The starting design is an 82-residue minibinder that rests its first strand and its helix against a DUF2147 domain-containing protein from Lichenibacterium ramalinae.

Target sequence: MPCPRSLISGLVLSTVWFGSCAAGTAGAEGVWTREDGAGSVRIARCGDALCGHIVWLRDAAGPGRMGDRVFYDMKASAADRWSGSAHNPEDGRDYAGTMVLAGDRLVTEGCALGGLVCKTVRFLRRP

Starting binder: MPTKKREESFKGKNFRLEVELKEYGDHYEVKVKIYEKDGDDLLFEKSLRYDFDKNKPDDPESPEKVIMKALEKVVKEYLKQN

Predicted complex (target, then binder):
Amino acid sequence: MPCPRSLISGLVLSTVWFGSCAAGTAGAEGVWTREDGAGSVRIARCGDALCGHIVWLRDAAGPGRMGDRVFYDMKASAADRWSGSAHNPEDGRDYAGTMVLAGDRLVTEGCALGGLVCKTVRFLRRP
Amino acid sequence: MPTKKREESFKGKNFRLEVELKEYGDHYEVKVKIYEKDGDDLLFEKSLRYDFDKNKPDDPESPEKVIMKALEKVVKEYLKQN
């Protein structure tokens, strides 16, 4: 049923319904922080693809370094999806990677061993 | 008594993986469990021991690298049997 007018609170925020069309967050570009708080990456264009570099780490003594490229050759396969490669400095491996944008969330999946095993990493957009 | 414990989950096409790594003073012990994708049935389980390099006792291989080695070995062994 449509939103009844009897919800008088300004929080009825029927405008939030239009906000869910925040597909106008246009792309995966920007700064993203891992949900576990371990670090942040900046995603930006590199040629006709997207790349991602570490811009913050909670544990500066770990194997990752500021500026490390952790996503590369991420090419669009749809408006909200990219496929390419990921590099994990902690294990030194490259993964076949995907990114799926959902509003202020970026869900990535990296697969190794010829696609036999995969790991999901979730990010939240930073302003 | 391990000094450090780490658990991680992975998934494959037709299975889920649970990995437990325990760090001791001179080795890692890694247990890999393979479960049915959509259930709780354990399909395969193996524990592996990874000794630290005796020439570099204060610089052990990272837990992340050891986990991936263990995954590769156990998953490939499981798939060869099936």

The binder's first strand pairs with the target's backbone at Cys118 and reaches its Lys119, while the second touches its Val117. The helix runs past the target's Glu90, Asp91, Arg93, Leu113 and Leu116. All structures and outcomes here are computed, not measured. Each candidate makes substitutions in the incumbent, the best binder so far, and is compared with it.

What is the verdict on leucine in place of Phe10 with serine in place of Gly12? Unfavourable; predicted binding goes down. In the incumbent, strand residue Phe10 lies against the target's Lys119, and loop residue Gly12 grazes its Leu116. The candidate cannot be placed reliably, so its contacts offer no explanation.

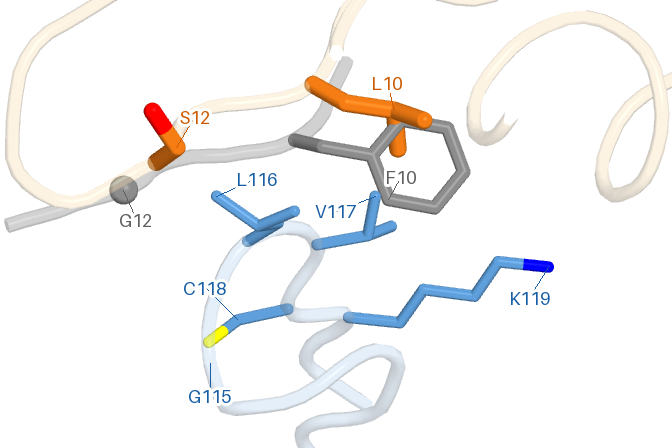
Leu10 and Ser12 near target residues Gly115 to Lys119, with old side chains gray, new ones orange and the target's blue. The close-ups each come from a single predicted structure, whose polar contacts are dashed; the discussion ignores those that don't recur across predictions.

Do lysine in place of Glu64 and isoleucine in place of Glu72 make the binder stickier? No, it is predicted to be far less sticky, and its position becomes uncertain. Removing Glu64 should ease repulsion from the target's Glu90 and Asp91, but isoleucine cannot keep Glu72's salt bridge to the target's Arg93.

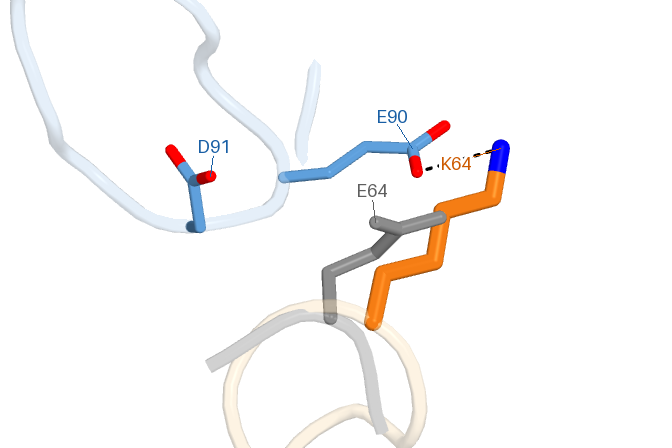
Lysine in place of Glu64, with the target's Glu90 and Asp91.

Does valine in place of Phe10, with histidine in place of Glu64, damage binding? It does; predicted binding suffers badly. The ring beside the target's Lys119 and the acid facing its Glu90 and Asp91 change together, and without a dependable pose neither can be singled out.

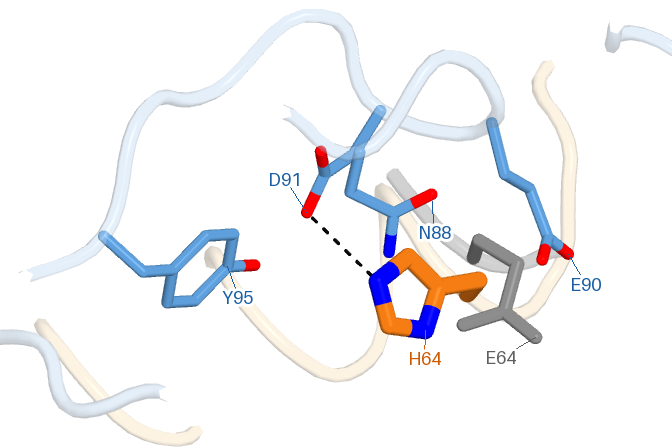
Histidine in place of Glu64, with the target's Asn88, Glu90, Asp91 and Tyr95.

Does arginine in place of Leu17 reduce affinity? Yes, predicted affinity falls sharply. Leu17, on the second strand, touches the target's Val117. No clear pose emerges for arginine, whose charge probably suits this hydrophobic spot poorly.

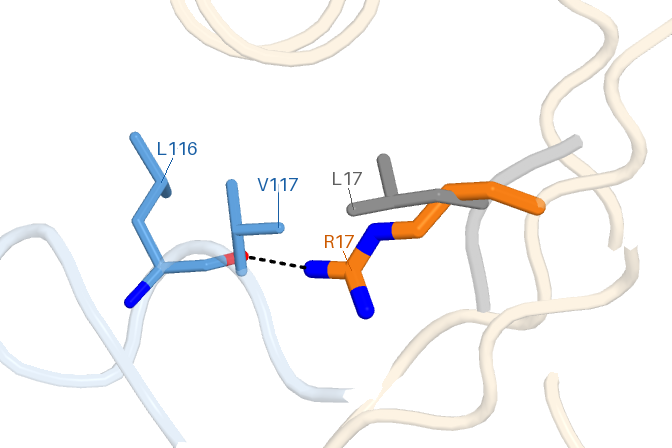
Arginine in place of Leu17, with the target's Leu116 and Val117.

With leucine in place of Lys11 and aspartate in place of Glu72, is the binder tighter or looser? Much looser, the prediction says, and its placement is doubtful. Lys11 pairs with the target's Cys118 through backbone atoms, which leucine also has. Aspartate keeps the charge facing the target's Arg93 but has less reach. The cause remains unresolved.

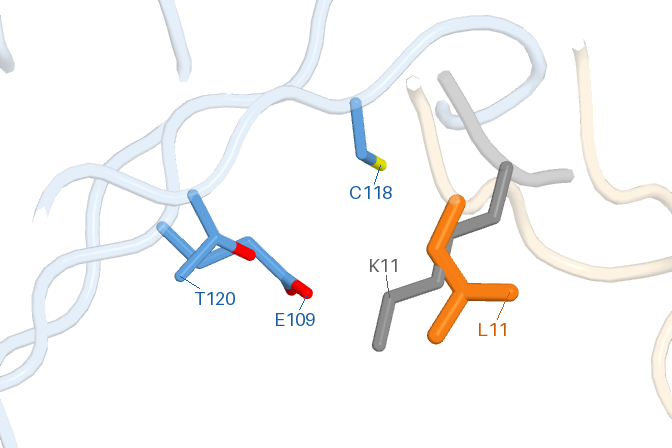
Leucine in place of Lys11, with the target's Glu109, Cys118 and Thr120.

Tyrosine in place of Glu8: keep or toss? Toss; predicted binding worsens. Glu8 forms a salt bridge from the first strand to the target's Lys119. The candidate's pose is unsettled, but losing that charge pair is a plausible cause.

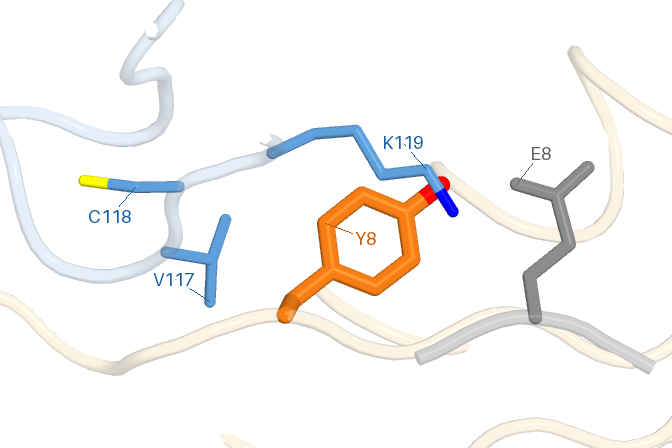
Tyrosine in place of Glu8, overlaid on the earlier pose, with the target's Val117, Cys118 and Lys119.

How does tyrosine in place of Glu72 fare? Very unfavourably; predicted binding drops steeply. Glu72 pairs with the target's Arg93 while leaning on its Leu113. No trustworthy pose results, suggesting that a bulky, neutral ring is a poor stand-in for this helix acid.

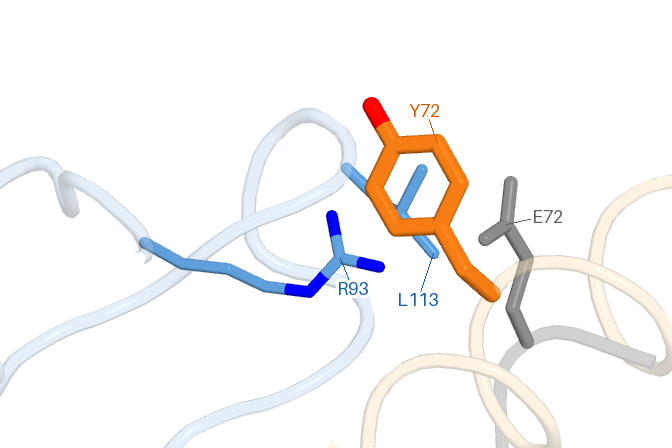
Tyrosine in place of Glu72, with the target's Arg93 and Leu113.

Is the binder stickier with asparagine in place of Lys11 and serine in place of Lys65? No, far less sticky in the model, which cannot settle on a pose. Lys11 sits in the strand pairing, and Lys65 lies against the target's Asp91. Losing positive charge near an acidic loop may hurt, though the substitutions cannot be separated.

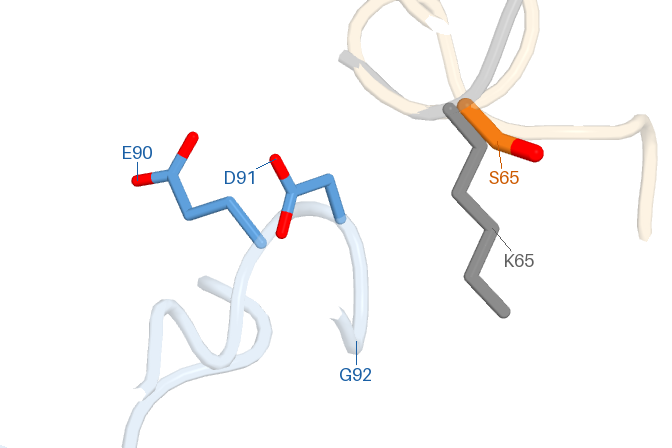
Serine in place of Lys65, overlaid on the earlier pose, with the target's Glu90, Asp91 and Gly92.

Does valine in place of Leu71 harm binding? It doesn't; predicted binding improves greatly, and this candidate becomes the incumbent. Leu71 only brushes the target's Leu113, whereas Val71 nestles against its Val117, which the binder's Leu17 no longer touches. The shorter side chain may let the helix seat better on this hydrophobic patch.

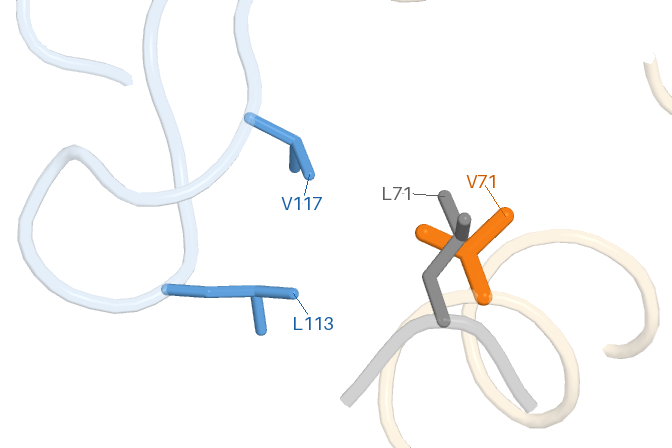
Valine in place of Leu71, with the target's Leu113 and Val117.

Do histidine in place of Lys11 and methionine in place of Glu64 lower affinity? No, they raise predicted affinity, and both are carried forward. In the Val71 design, Lys11 has a salt bridge to the target's Glu109. His11 hydrogen-bonds there instead, keeps the strand pairing, adds a hydrogen bond to the target's Cys118 backbone and presses against Cys118 and Lys119. Met64 covers the target's Glu90 and Asp91 without glutamate's repelling charge. The binder's Ser9 also gains a backbone hydrogen bond to the target's Lys119, and its Phe10 reaches Val117. Either substitution, or both, could be responsible.

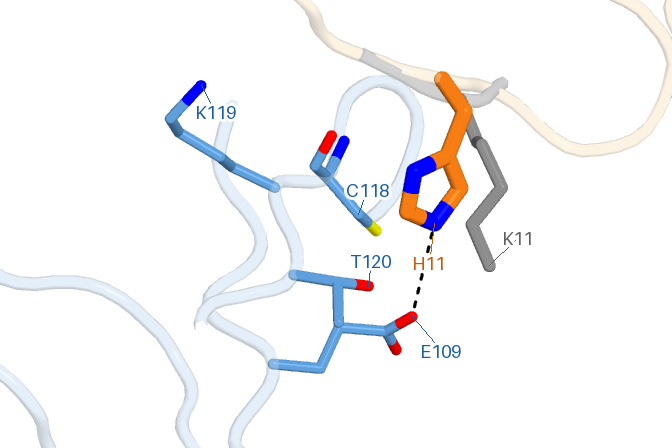
Histidine in place of Lys11, with the target's Glu109, Cys118, Lys119 and Thr120.

Do valine in place of Phe10 and glutamine in place of Glu72 give a tighter or a looser binder? Far looser, as modelled. Phe10 spans the target's Val117, Cys118 and Lys119, while valine reaches only Cys118. Gln72 still touches the target's Leu113 but loses the salt bridge to Arg93. Both losses may matter.

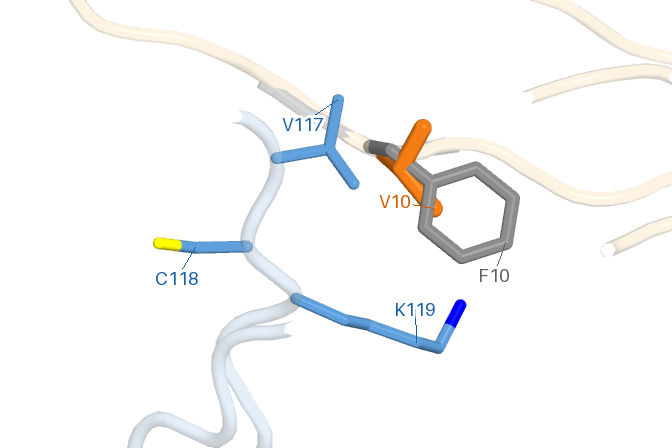
Valine in place of Phe10, with the target's Val117, Cys118 and Lys119.

Methionine in place of Glu8 with tyrosine in place of Phe10: keep or toss? Toss; computed binding weakens. Tyrosine preserves the ring's contacts, while methionine merely touches the target's Lys119 where glutamate forms a salt bridge. That lost bridge is the likelier cause, in line with the earlier tyrosine at position 8.

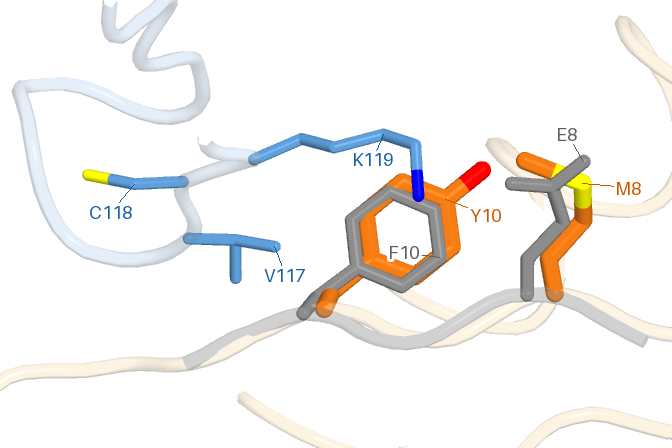
Met8 and Tyr10 beside the target's Val117, Cys118 and Lys119.

What verdict goes to lysine in place of Met64 with tyrosine in place of Met68? Strongly unfavourable; predicted binding plunges. Lys64 gains a salt bridge to the target's Glu90 but leaves Asp91. Tyr68 trades contact with the target's Arg93 for contact with Tyr95 and a hydrogen bond to Asn88. Meanwhile the binder loses Arg6's salt bridge to Glu90 and Ser62's hydrogen bond to that residue's backbone, so the new contacts seem to displace more useful ones.

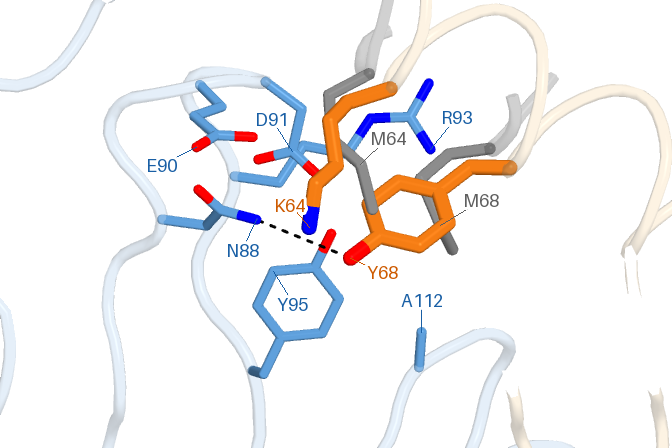
Lys64 and Tyr68 with the target's Asn88, Glu90, Asp91, Arg93, Tyr95 and Ala112.

Do leucine in place of Phe10 and methionine in place of Leu79 add stickiness? No, the candidate is predicted to be about equally sticky, and the incumbent stays. Leu10 retains only the target's Val117, and Met79 loosens the helix's contact with its Leu116. These thinner contacts do not explain the level result, but a ring at position 10 appears dispensable here.

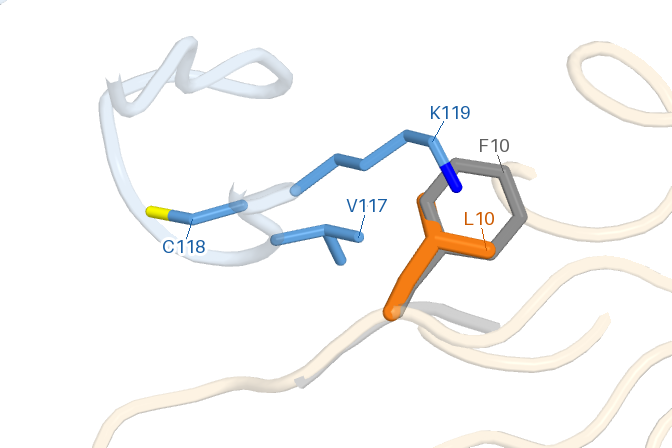
Leucine in place of Phe10, with the target's Val117, Cys118 and Lys119.

Is binding damaged by phenylalanine in place of Arg6 and aspartate in place of Glu72? It is; predicted binding suffers. Asp72 keeps both the bridge to the target's Arg93 and the contact with Leu113, which the binder's Val75 now touches too. Phe6 gives up arginine's salt bridge to the target's Glu90 and finds no lasting partner, making it the likelier cause.

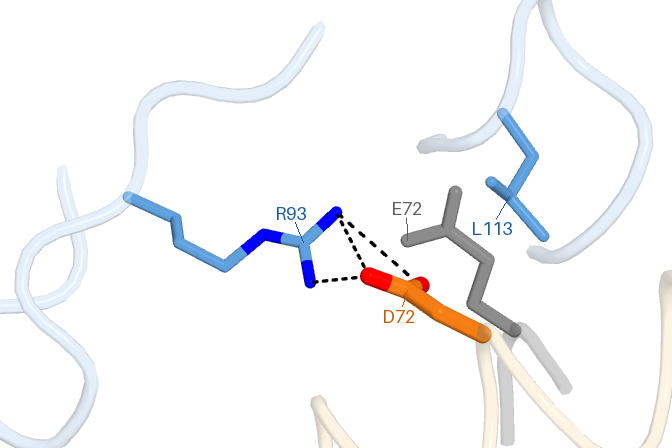
Aspartate in place of Glu72, with the target's Arg93 and Leu113.

Does threonine in place of Ser9 reduce affinity? No, it leaves predicted affinity about as it is, and serine stays. Both hydrogen-bond to the target's Lys119 through their backbone, so the extra methyl group probably matters little.

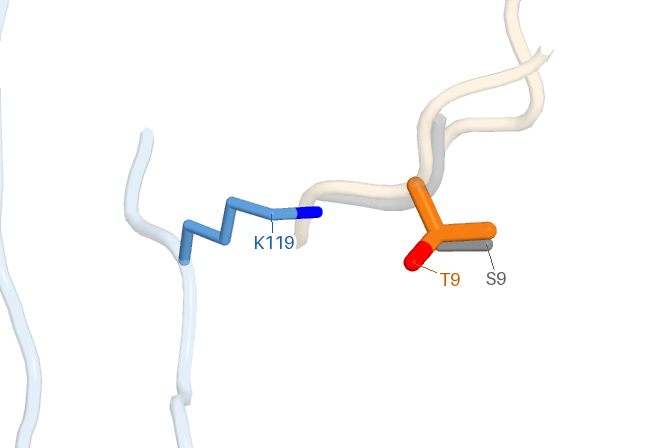
Threonine in place of Ser9, with the target's Lys119.

Is the binder tighter or looser with glutamate in place of both Asp41 and Pro63? Tighter, by prediction, and both are kept. Loop position 41 has no steady hold on the target before or after. Pro63 has none either, and Glu63 brings a like charge near the target's Glu90, so neither site's contacts explain the gain. Further along the helix, Val75 and Lys76 now meet the target's Leu113, perhaps because the helix settles differently.

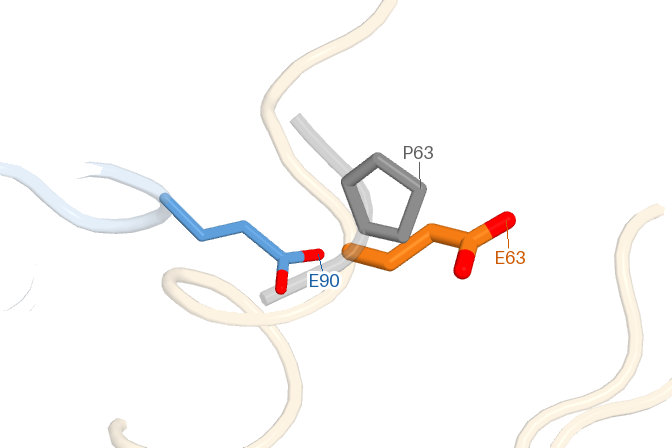
Glutamate in place of Pro63, with the target's Glu90.

This candidate is the best overall, with a confidently modelled interface and predicted binding far better than the start. It carries His11, Glu41, Glu63, Met64 and Val71.

Final binder: MPTKKREESFHGKNFRLEVELKEYGDHYEVKVKIYEKDGDELLFEKSLRYDFDKNKPDDPESEMKVIMKAVEKVVKEYLKQN

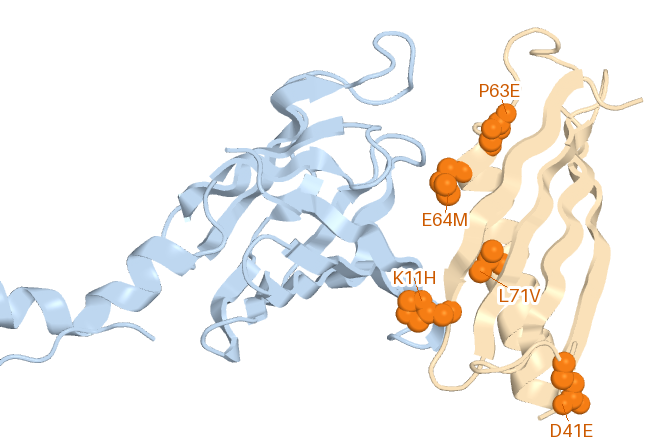
The final complex, with the target pale blue, the binder pale orange and side chains that differ from the start as orange spheres.

What does this target want from a binder? The predictions favour a strand paired with the target's Cys118 and Lys119, carrying arginine at position 6 for the target's Glu90, an acid at 8 for its Lys119, and a sizeable hydrophobic residue at 10. Histidine at 11, facing the target's Glu109, and uncharged methionine at 64, over its acidic loop, are favoured as a pair.

On the helix, they favour compact valine at 71 against the target's Val117, glutamate at 72 for its Arg93, and hydrophobic contact from 75 and 79 with its Leu113, Val117 and Leu116. They disfavour arginine at 17, tyrosine at 8 or 72, and lysine at 64 combined with tyrosine at 68. Valine at 10 and the loss of Arg6 or Lys65 also warrant caution, though each is only tried alongside another substitution.